# Reading a minibinder interface, side chain by side chain

The target was an integral membrane protein from the Hypocreomycetidae, a group of fungi, and its sequence may represent just one domain.

Target sequence: MASRLFFDPLVALRAAPLVSSTCSLLFAWDQHFFLGLLNRPENRPHSRPLLRSYFSSFFRRALPFVVVTIAASTWLGIGNLYARPDALVASSSLRWYAAGSALAAAHLLYVPAIAPSCRALICADGPAAGADDDVNAYLDDWLTVNARRMLTVDLAAWAAFVVAVTRSLPHSRVRE

The starting design was a 73-residue minibinder: GPSPSEIAAAPMGYLEYLLKNDDVLEILVEGYEDELDAMIDAAGMGDLSDAERHAKKKELVKEMMLEAGRAAL

Here is the predicted structure of the unmutated complex.
Amino acid sequence: MASRLFFDPLVALRAAPLVSSTCSLLFAWDQHFFLGLLNRPENRPHSRPLLRSYFSSFFRRALPFVVVTIAASTWLGIGNLYARPDALVASSSLRWYAAGSALAAAHLLYVPAIAPSCRALICADGPAAGADDDVNAYLDDWLTVNARRMLTVDLAAWAAFVVAVTRSLPHSRVRE
Amino acid sequence: GPSPSEIAAAPMGYLEYLLKNDDVLEILVEGYEDELDAMIDAAGMGDLSDAERHAKKKELVKEMMLEAGRAAL
Repeated sequence: MASRLFFDPLVALRAAPLVSSTCSLLFAWDQHFFLGLLNRPENRPHSRPLLRSYFSSFFRRALPFVVVTIAASTWLGIGNLYARPDALVASSSLRWYAAGSALAAAHLLYVPAIAPSCRALICADGPAAGADDDVNAYLDDWLTVNARRMLTVDLAAWAAFVVAVTRSLPHSRVRE
Repeated sequence: GPSPSEIAAAPMGYLEYLLKNDDVLEILVEGYEDELDAMIDAAGMGDLSDAERHAKKKELVKEMMLEAGRAAL
């Protein structure tokens, strides 16, 4: 017999991809905000000599969190499609879990767009790298793609899970 | 919705998609370069040209990541 003294595991599963997608979205905003400060006109001359090492350290430390939260959103979202799916169809929430899962996974579709600037920032001898490289320009490119990714697929995944979760809850179904 | 077999295959498909991108492989080689150099030296491949050595590092890091992905499943 499962010990369920504190919460319903199904309710936890319903909410889980909203939690993970909120973490992804907030972290994408934090990445953009704090890295963007390095490129402010008042900071740009001071950040230039350290930016390559700073971004390399950021990338190595941030990547596991991004991968885990995107994977959690994708797989927990998909997991919901197989946990009492008739209830989700009845509440019109199944398609929103499916959409949220696809949009969370679509974060990875930005890899061809963002990887070149990542490489230019991290790898001193890459095709875009040189002895006098403007590393702040590479960060501008990265920030542009990151903002585009955040405001499209990351935000849309989060919004889809908001709708999915709110429709799957008993009292929210009264509005339907 | 997707079949159970499609769902089971999707995480490795994402990893394979990522590992087809040359910029991703270059980033990974840079991050694991000391370990990759040690692997090449341990395998007795010390006489490779710089270009051949670099291509081998990309091959090795790709296999490392695929193996880690299979182990995680």

The site was largely helical, with hydrophobic target residues such as Phe59, Leu108, Val111 and Ile122 and a positively charged Arg119. The binder's first helix lay against Trp75 and the stretch from Ala105 to Val111, while its second covered the area around Arg119.

All structures here were modeled, and every statement about binding is a prediction drawn from those models, not a measurement. Each variant was compared with the baseline, the best design up to that point.

## Asp23Glu

Asp23Glu was predicted to weaken binding. In the binder's second helix, Asp23 had rested against the target's Ala115 and formed a salt bridge with Arg119. Glutamate kept the charge but added a methylene, and the variant could not be placed reliably, suggesting that reach mattered as well as charge.

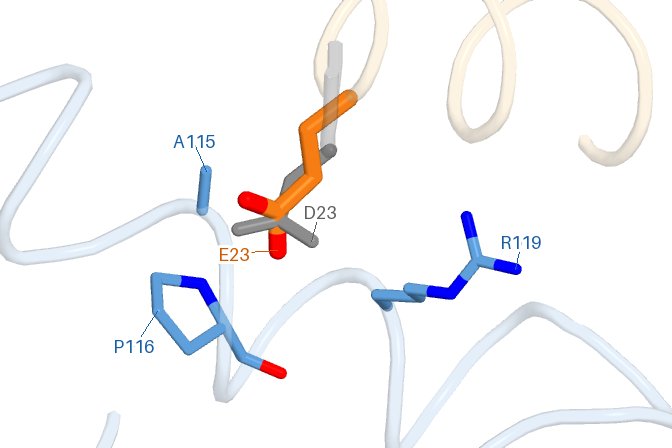
Asp23Glu near the target's Ala115, Pro116 and Arg119, with the old side chain gray, the new one orange and target residues blue. These views use one predicted model apiece and draw its polar contacts as dashes; a bond that most other predictions lack is treated as absent in the text.

## Ile27Gln

Ile27Gln ranked worse. Ile27, also in the second helix, had nestled among the target's Phe59, Cys118, Arg119 and Ile122. A polar amide was probably a poor match for that greasy patch, and no dependable pose emerged.

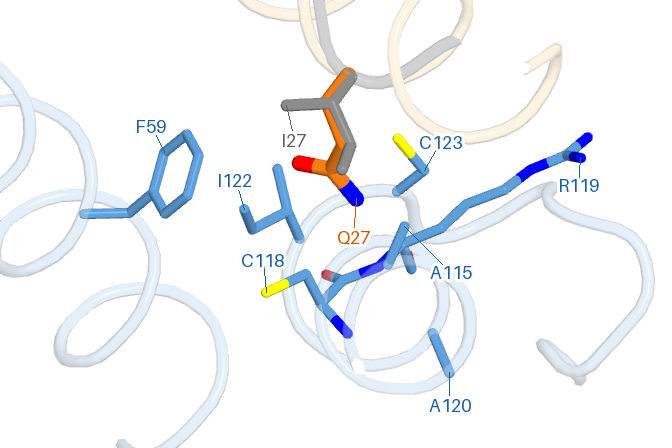
Ile27Gln laid onto the baseline pose, near the target's Phe59, Cys118, Arg119 and Ile122.

## Ile27Arg

Arginine at position 27 also ranked worse, leaving the binding mode uncertain. It would have brought a positive charge into hydrophobic surroundings, next to the target's own Arg119.

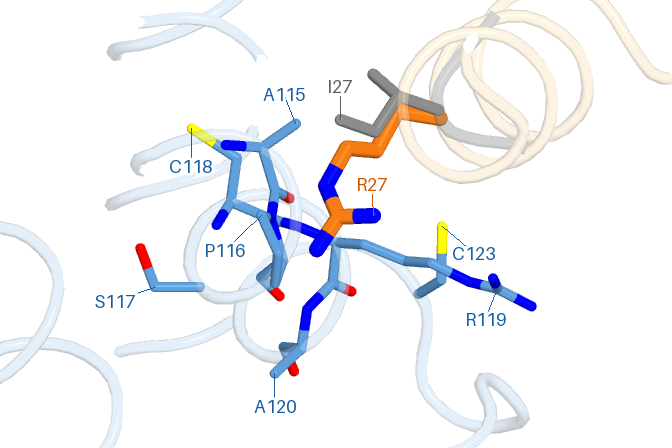
Ile27Arg overlaid on the baseline pose, beside the target's Ala115, Cys118 and Arg119.

## Tyr14Arg

The model predicted weaker binding for Tyr14Arg. Tyr14, in the first helix, had leaned on the target's Ala105 and Leu108. The arginine variant had no trustworthy placement, perhaps because a flexible, charged chain covered that nonpolar surface less well than a ring.

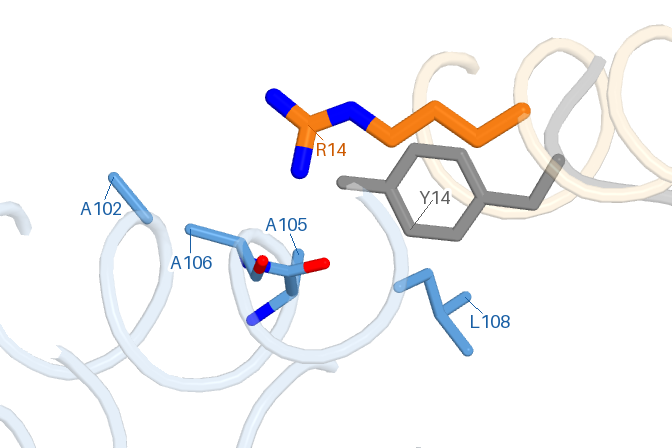
Tyr14Arg with the target's Ala102, Ala105, Ala106 and Leu108.

## Ile27Trp

Ile27Trp ranked below the baseline and gave no convincing pose. Tryptophan is hydrophobic, but its broad indole may have been too bulky for the space isoleucine occupied by the target's Phe59 and Ile122.

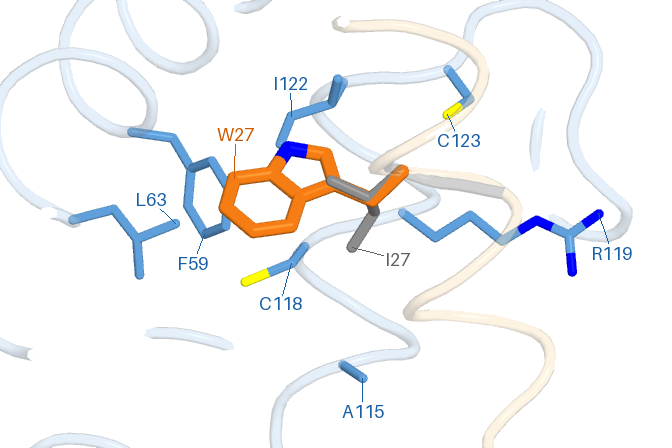
Ile27Trp superimposed on the baseline pose, among the target's Phe59, Leu63, Cys118 and Ile122.

## Glu26Gln

Glu26Gln was predicted to strengthen binding and became the baseline. Both side chains lay against the target's Arg119 from the second helix, so the local contact did not explain the gain.

The pose shifted, however. The binder's Tyr14 gained a hydrogen bond to the backbone of Leu108 and a contact with Leu109, Leu18 reached the target's Pro112, and Pro11 left the target's Trp75. The benefit may have come from this reseating.

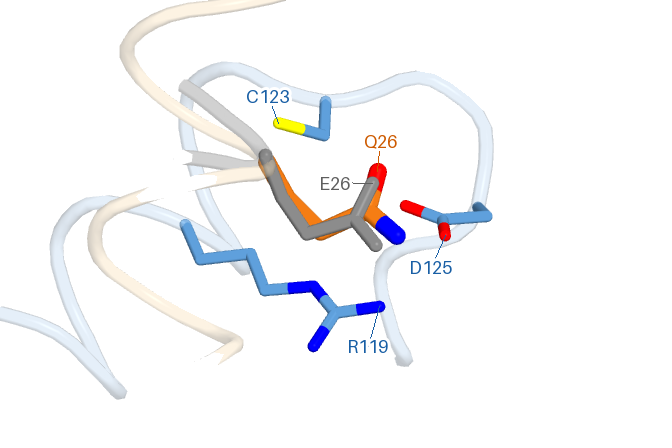
Glu26Gln near the target's Arg119, Cys123 and Asp125.

## Tyr14Met/Tyr17Leu/Val24Ala

This combination ranked worse. Met14 touched the target's Ala105 and Leu109 but lost tyrosine's hydrogen bond to Leu108. Tyr17 had only grazed the target's Pro112, and Leu17 made no lasting contact, while position 24 stayed at the fringe of Val111 and Ala115.

New contacts from the binder's Pro4 to Tyr82 and Leu18 to Leu108 did not compensate. The missing hydrogen bond was a plausible cause, though the substitutions were not tested separately.

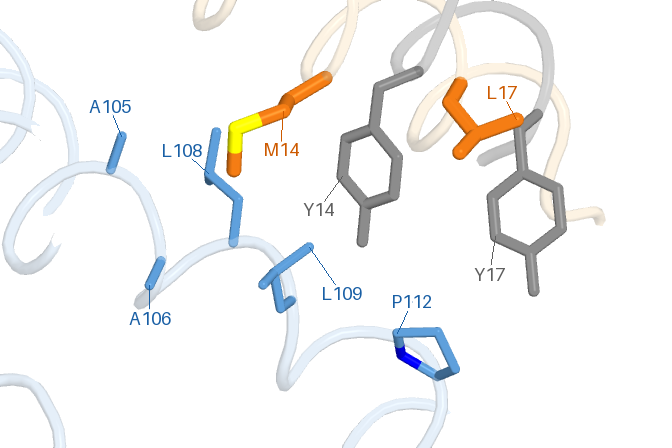
Tyr14Met and Tyr17Leu with the target's Ala105, Leu108, Leu109 and Pro112.

## Asp23Tyr

Asp23Tyr was predicted to weaken binding sharply. Aspartate had sat against the target's Ala115 and Pro116 while pairing with Arg119. Tyrosine removed the charge and added a large ring, either of which could explain why the model found no reliable arrangement.

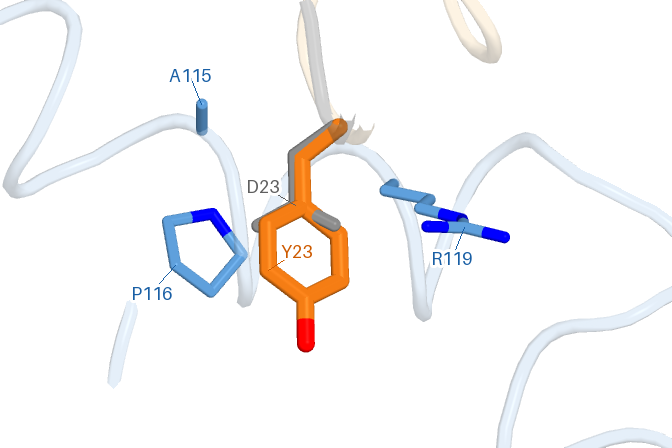
Asp23Tyr laid onto the baseline pose, by the target's Ala115, Pro116 and Arg119.

## Tyr14His/Tyr17Phe/Ile27Leu

Together, these substitutions ranked far worse, and the pose became uncertain. Histidine shortened the side chain that had bonded to the target's Leu108, phenylalanine removed a peripheral hydroxyl, and leucine moved the branch point of the residue facing Phe59 and Cys118. The blame could not be assigned to any one of them.

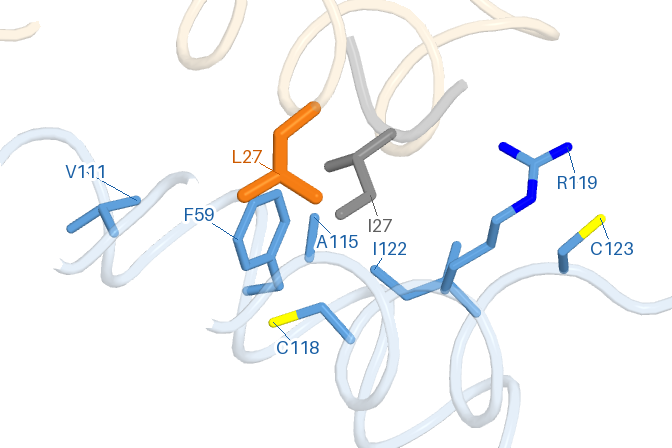
Ile27Leu among the target's Phe59, Ala115, Cys118, Arg119 and Ile122.

## Val24Asp

Predicted binding fell steeply with Val24Asp. Valine, in the second helix, had only brushed the target's Val111 and Ala115, yet the variant had no credible pose. A carboxylate may have been costly to bury there, or may have disturbed the binder's own packing.

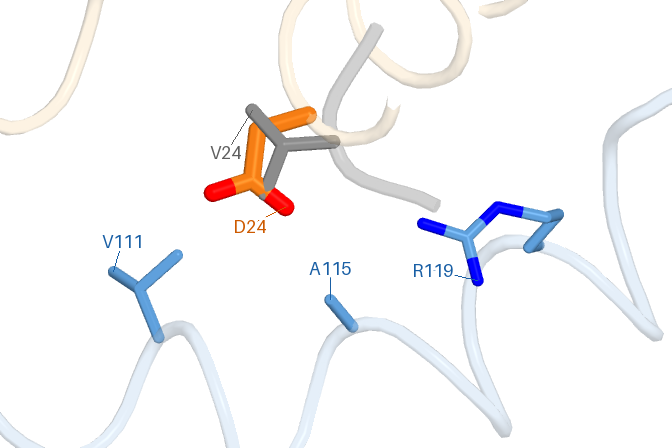
Val24Asp near the target's Val111, Ala115 and Arg119.

## Tyr14Ile

Tyr14Ile ranked worse. Isoleucine still touched the target's Leu108 but lost the backbone hydrogen bond and the Leu109 contact, while the binder's Pro11 returned to Trp75. Hydrophobicity alone apparently could not replace tyrosine's reach and hydroxyl.

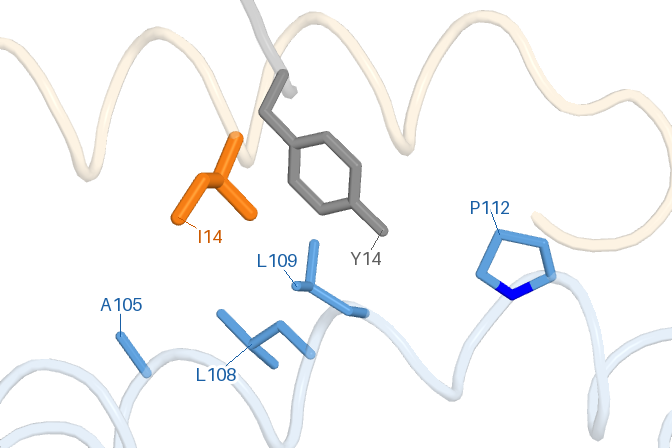
Tyr14Ile with the target's Ala105, Leu108, Leu109 and Pro112.

## Gly31Leu

Gly31Leu was predicted to strengthen binding and was carried forward. Glycine had made no consistent contact from the second helix. Leucine reached the target's Phe59 and Arg60, and the backbones of binder residues 30 and 31 both gained hydrogen bonds to Arg60. It probably helped by covering unused hydrophobic surface, and leucine also favors a helix more than glycine does.

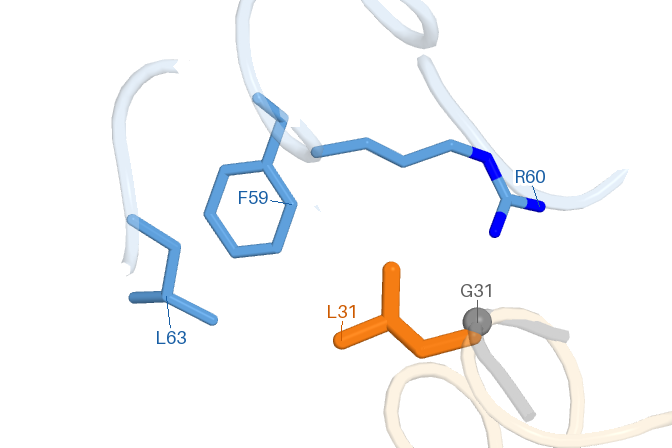
Gly31Leu beside the target's Phe59, Arg60 and Leu63.

## Pro11Ala/Gln26Glu/Glu30Phe

This variant ranked better and became the baseline. Neither residue at position 11 engaged the target steadily. Restoring Glu26 kept its contact with the target's Arg119 and added a salt bridge, which it had lacked in the starting design.

Glu30 had touched the target's Ile122 and Cys123, whereas Phe30 lay against Ser56, Arg60 and Ile122, retaining the backbone hydrogen bond to Arg60. The binder's Leu31 gave up its own contacts with Arg60. Both the aromatic packing and the salt bridge could have helped, but neither was isolated.

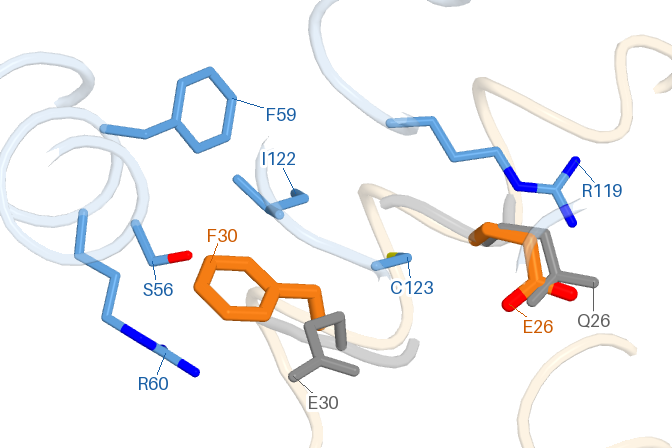
Glu30Phe and Gln26Glu with the target's Ser56, Phe59, Arg60, Arg119 and Ile122.

## Ile27Ser

Ile27Ser ranked far worse. Isoleucine had spanned the target's Phe59, Ala115, Cys118, Arg119 and Ile122, but serine reached only Ile122, in a different pose. It was probably too small and polar to anchor the helix.

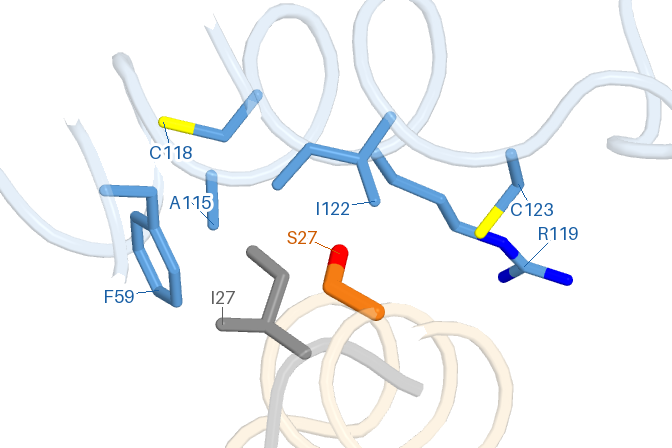
Ile27Ser near the target's Phe59, Ala115, Cys118, Arg119 and Ile122.

## Asp23Met/Glu26Gln/Ile27Leu

The prediction for this trio was much weaker binding, with no reliable pose. It removed the charges through which Asp23 and Glu26 paired with the target's Arg119, and reshaped the hydrophobic side chain at 27. Glu26Gln had helped on its own earlier, so its effect here could not be assumed.

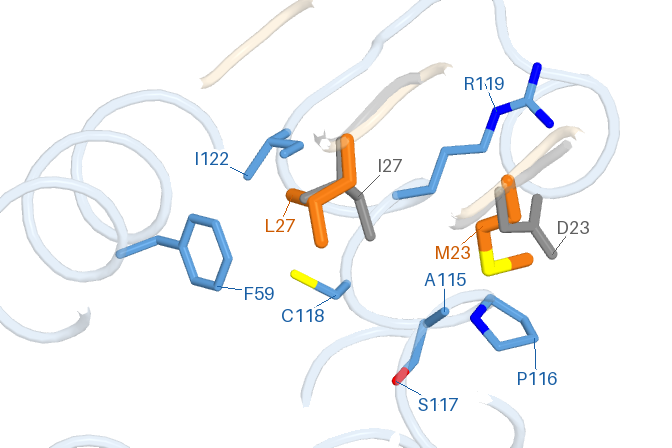
Ile27Leu and Asp23Met overlaid on the baseline pose, near the target's Phe59, Ala115, Pro116 and Arg119.

## Leu18Val

Leu18Val ranked far below the baseline. From the first helix, leucine had contacted the target's Val111 and Pro112; valine kept Val111 but traded Pro112 for Leu108. That modest change hardly explained so large a drop, although valine's shorter reach and lower helix propensity may have contributed.

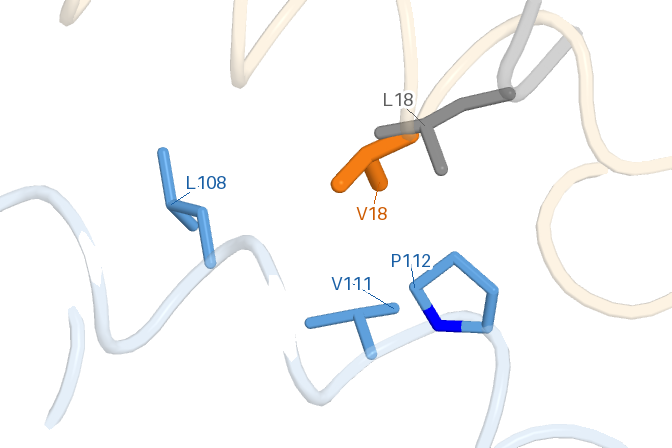
Leu18Val with the target's Leu108, Val111 and Pro112.

## Asp23Thr/Ile27Arg/Leu31Asp

These substitutions were predicted to weaken binding greatly, and the complex could not be modeled with confidence. Thr23 lacked the charge to pair with the target's Arg119, Arg27 put a like charge beside it, and Asp31 replaced a leucine that had rested on Phe59 and Leu63. Each was a plausible liability, though only Ile27Arg had been tried alone.

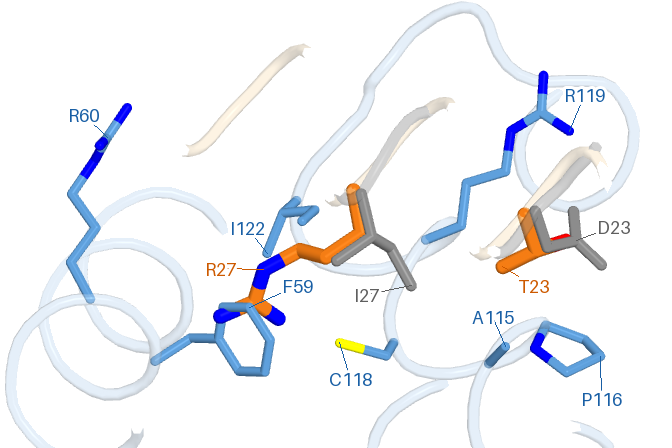
Ile27Arg and Asp23Thr laid onto the baseline pose, near the target's Phe59, Ala115, Arg119 and Ile122.

## What this target wants from a binder

The best design carried Pro11Ala/Glu30Phe/Gly31Leu, with position 26 back at glutamate. It ranked far better than the start and had a confidently predicted interface.

Final sequence: GPSPSEIAAAAMGYLEYLLKNDDVLEILVFLYEDELDAMIDAAGMGDLSDAERHAKKKELVKEMMLEAGRAAL

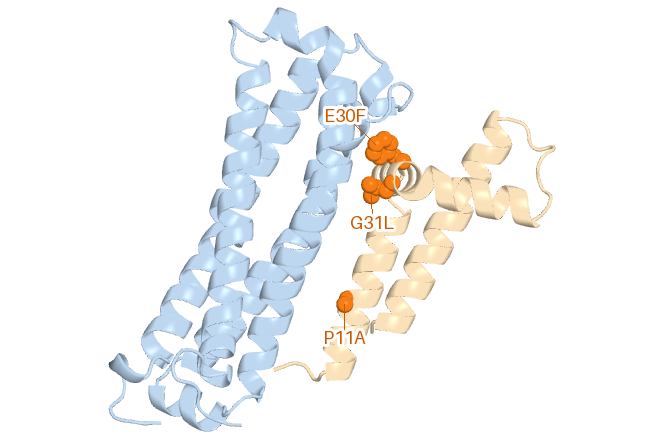
The final complex, with the target pale blue, the binder pale orange and side chains that differ from the start as orange spheres.

On the binder's first helix, the predictions favored Tyr14, whose reach allowed a hydrogen bond to the target's Leu108 backbone, and Leu18 against Val111 and Pro112. On the second, they favored a medium-sized hydrophobic anchor, Ile27, extended by Leu31 over the target's Phe59 and Leu63. Phe30 suited the surface by Arg60 and Ile122, though its individual contribution was unresolved.

The target's Arg119 was met by the binder's acidic Asp22, Asp23 and Glu26. The short aspartate was preferred at 23, position 26 could accommodate glutamine in an earlier setting, and 22 was never varied.

The predictions argued against polar, charged or oversized residues at 27, longer side chains at 23, aspartate at 24, shortening Leu18 and replacing Tyr14.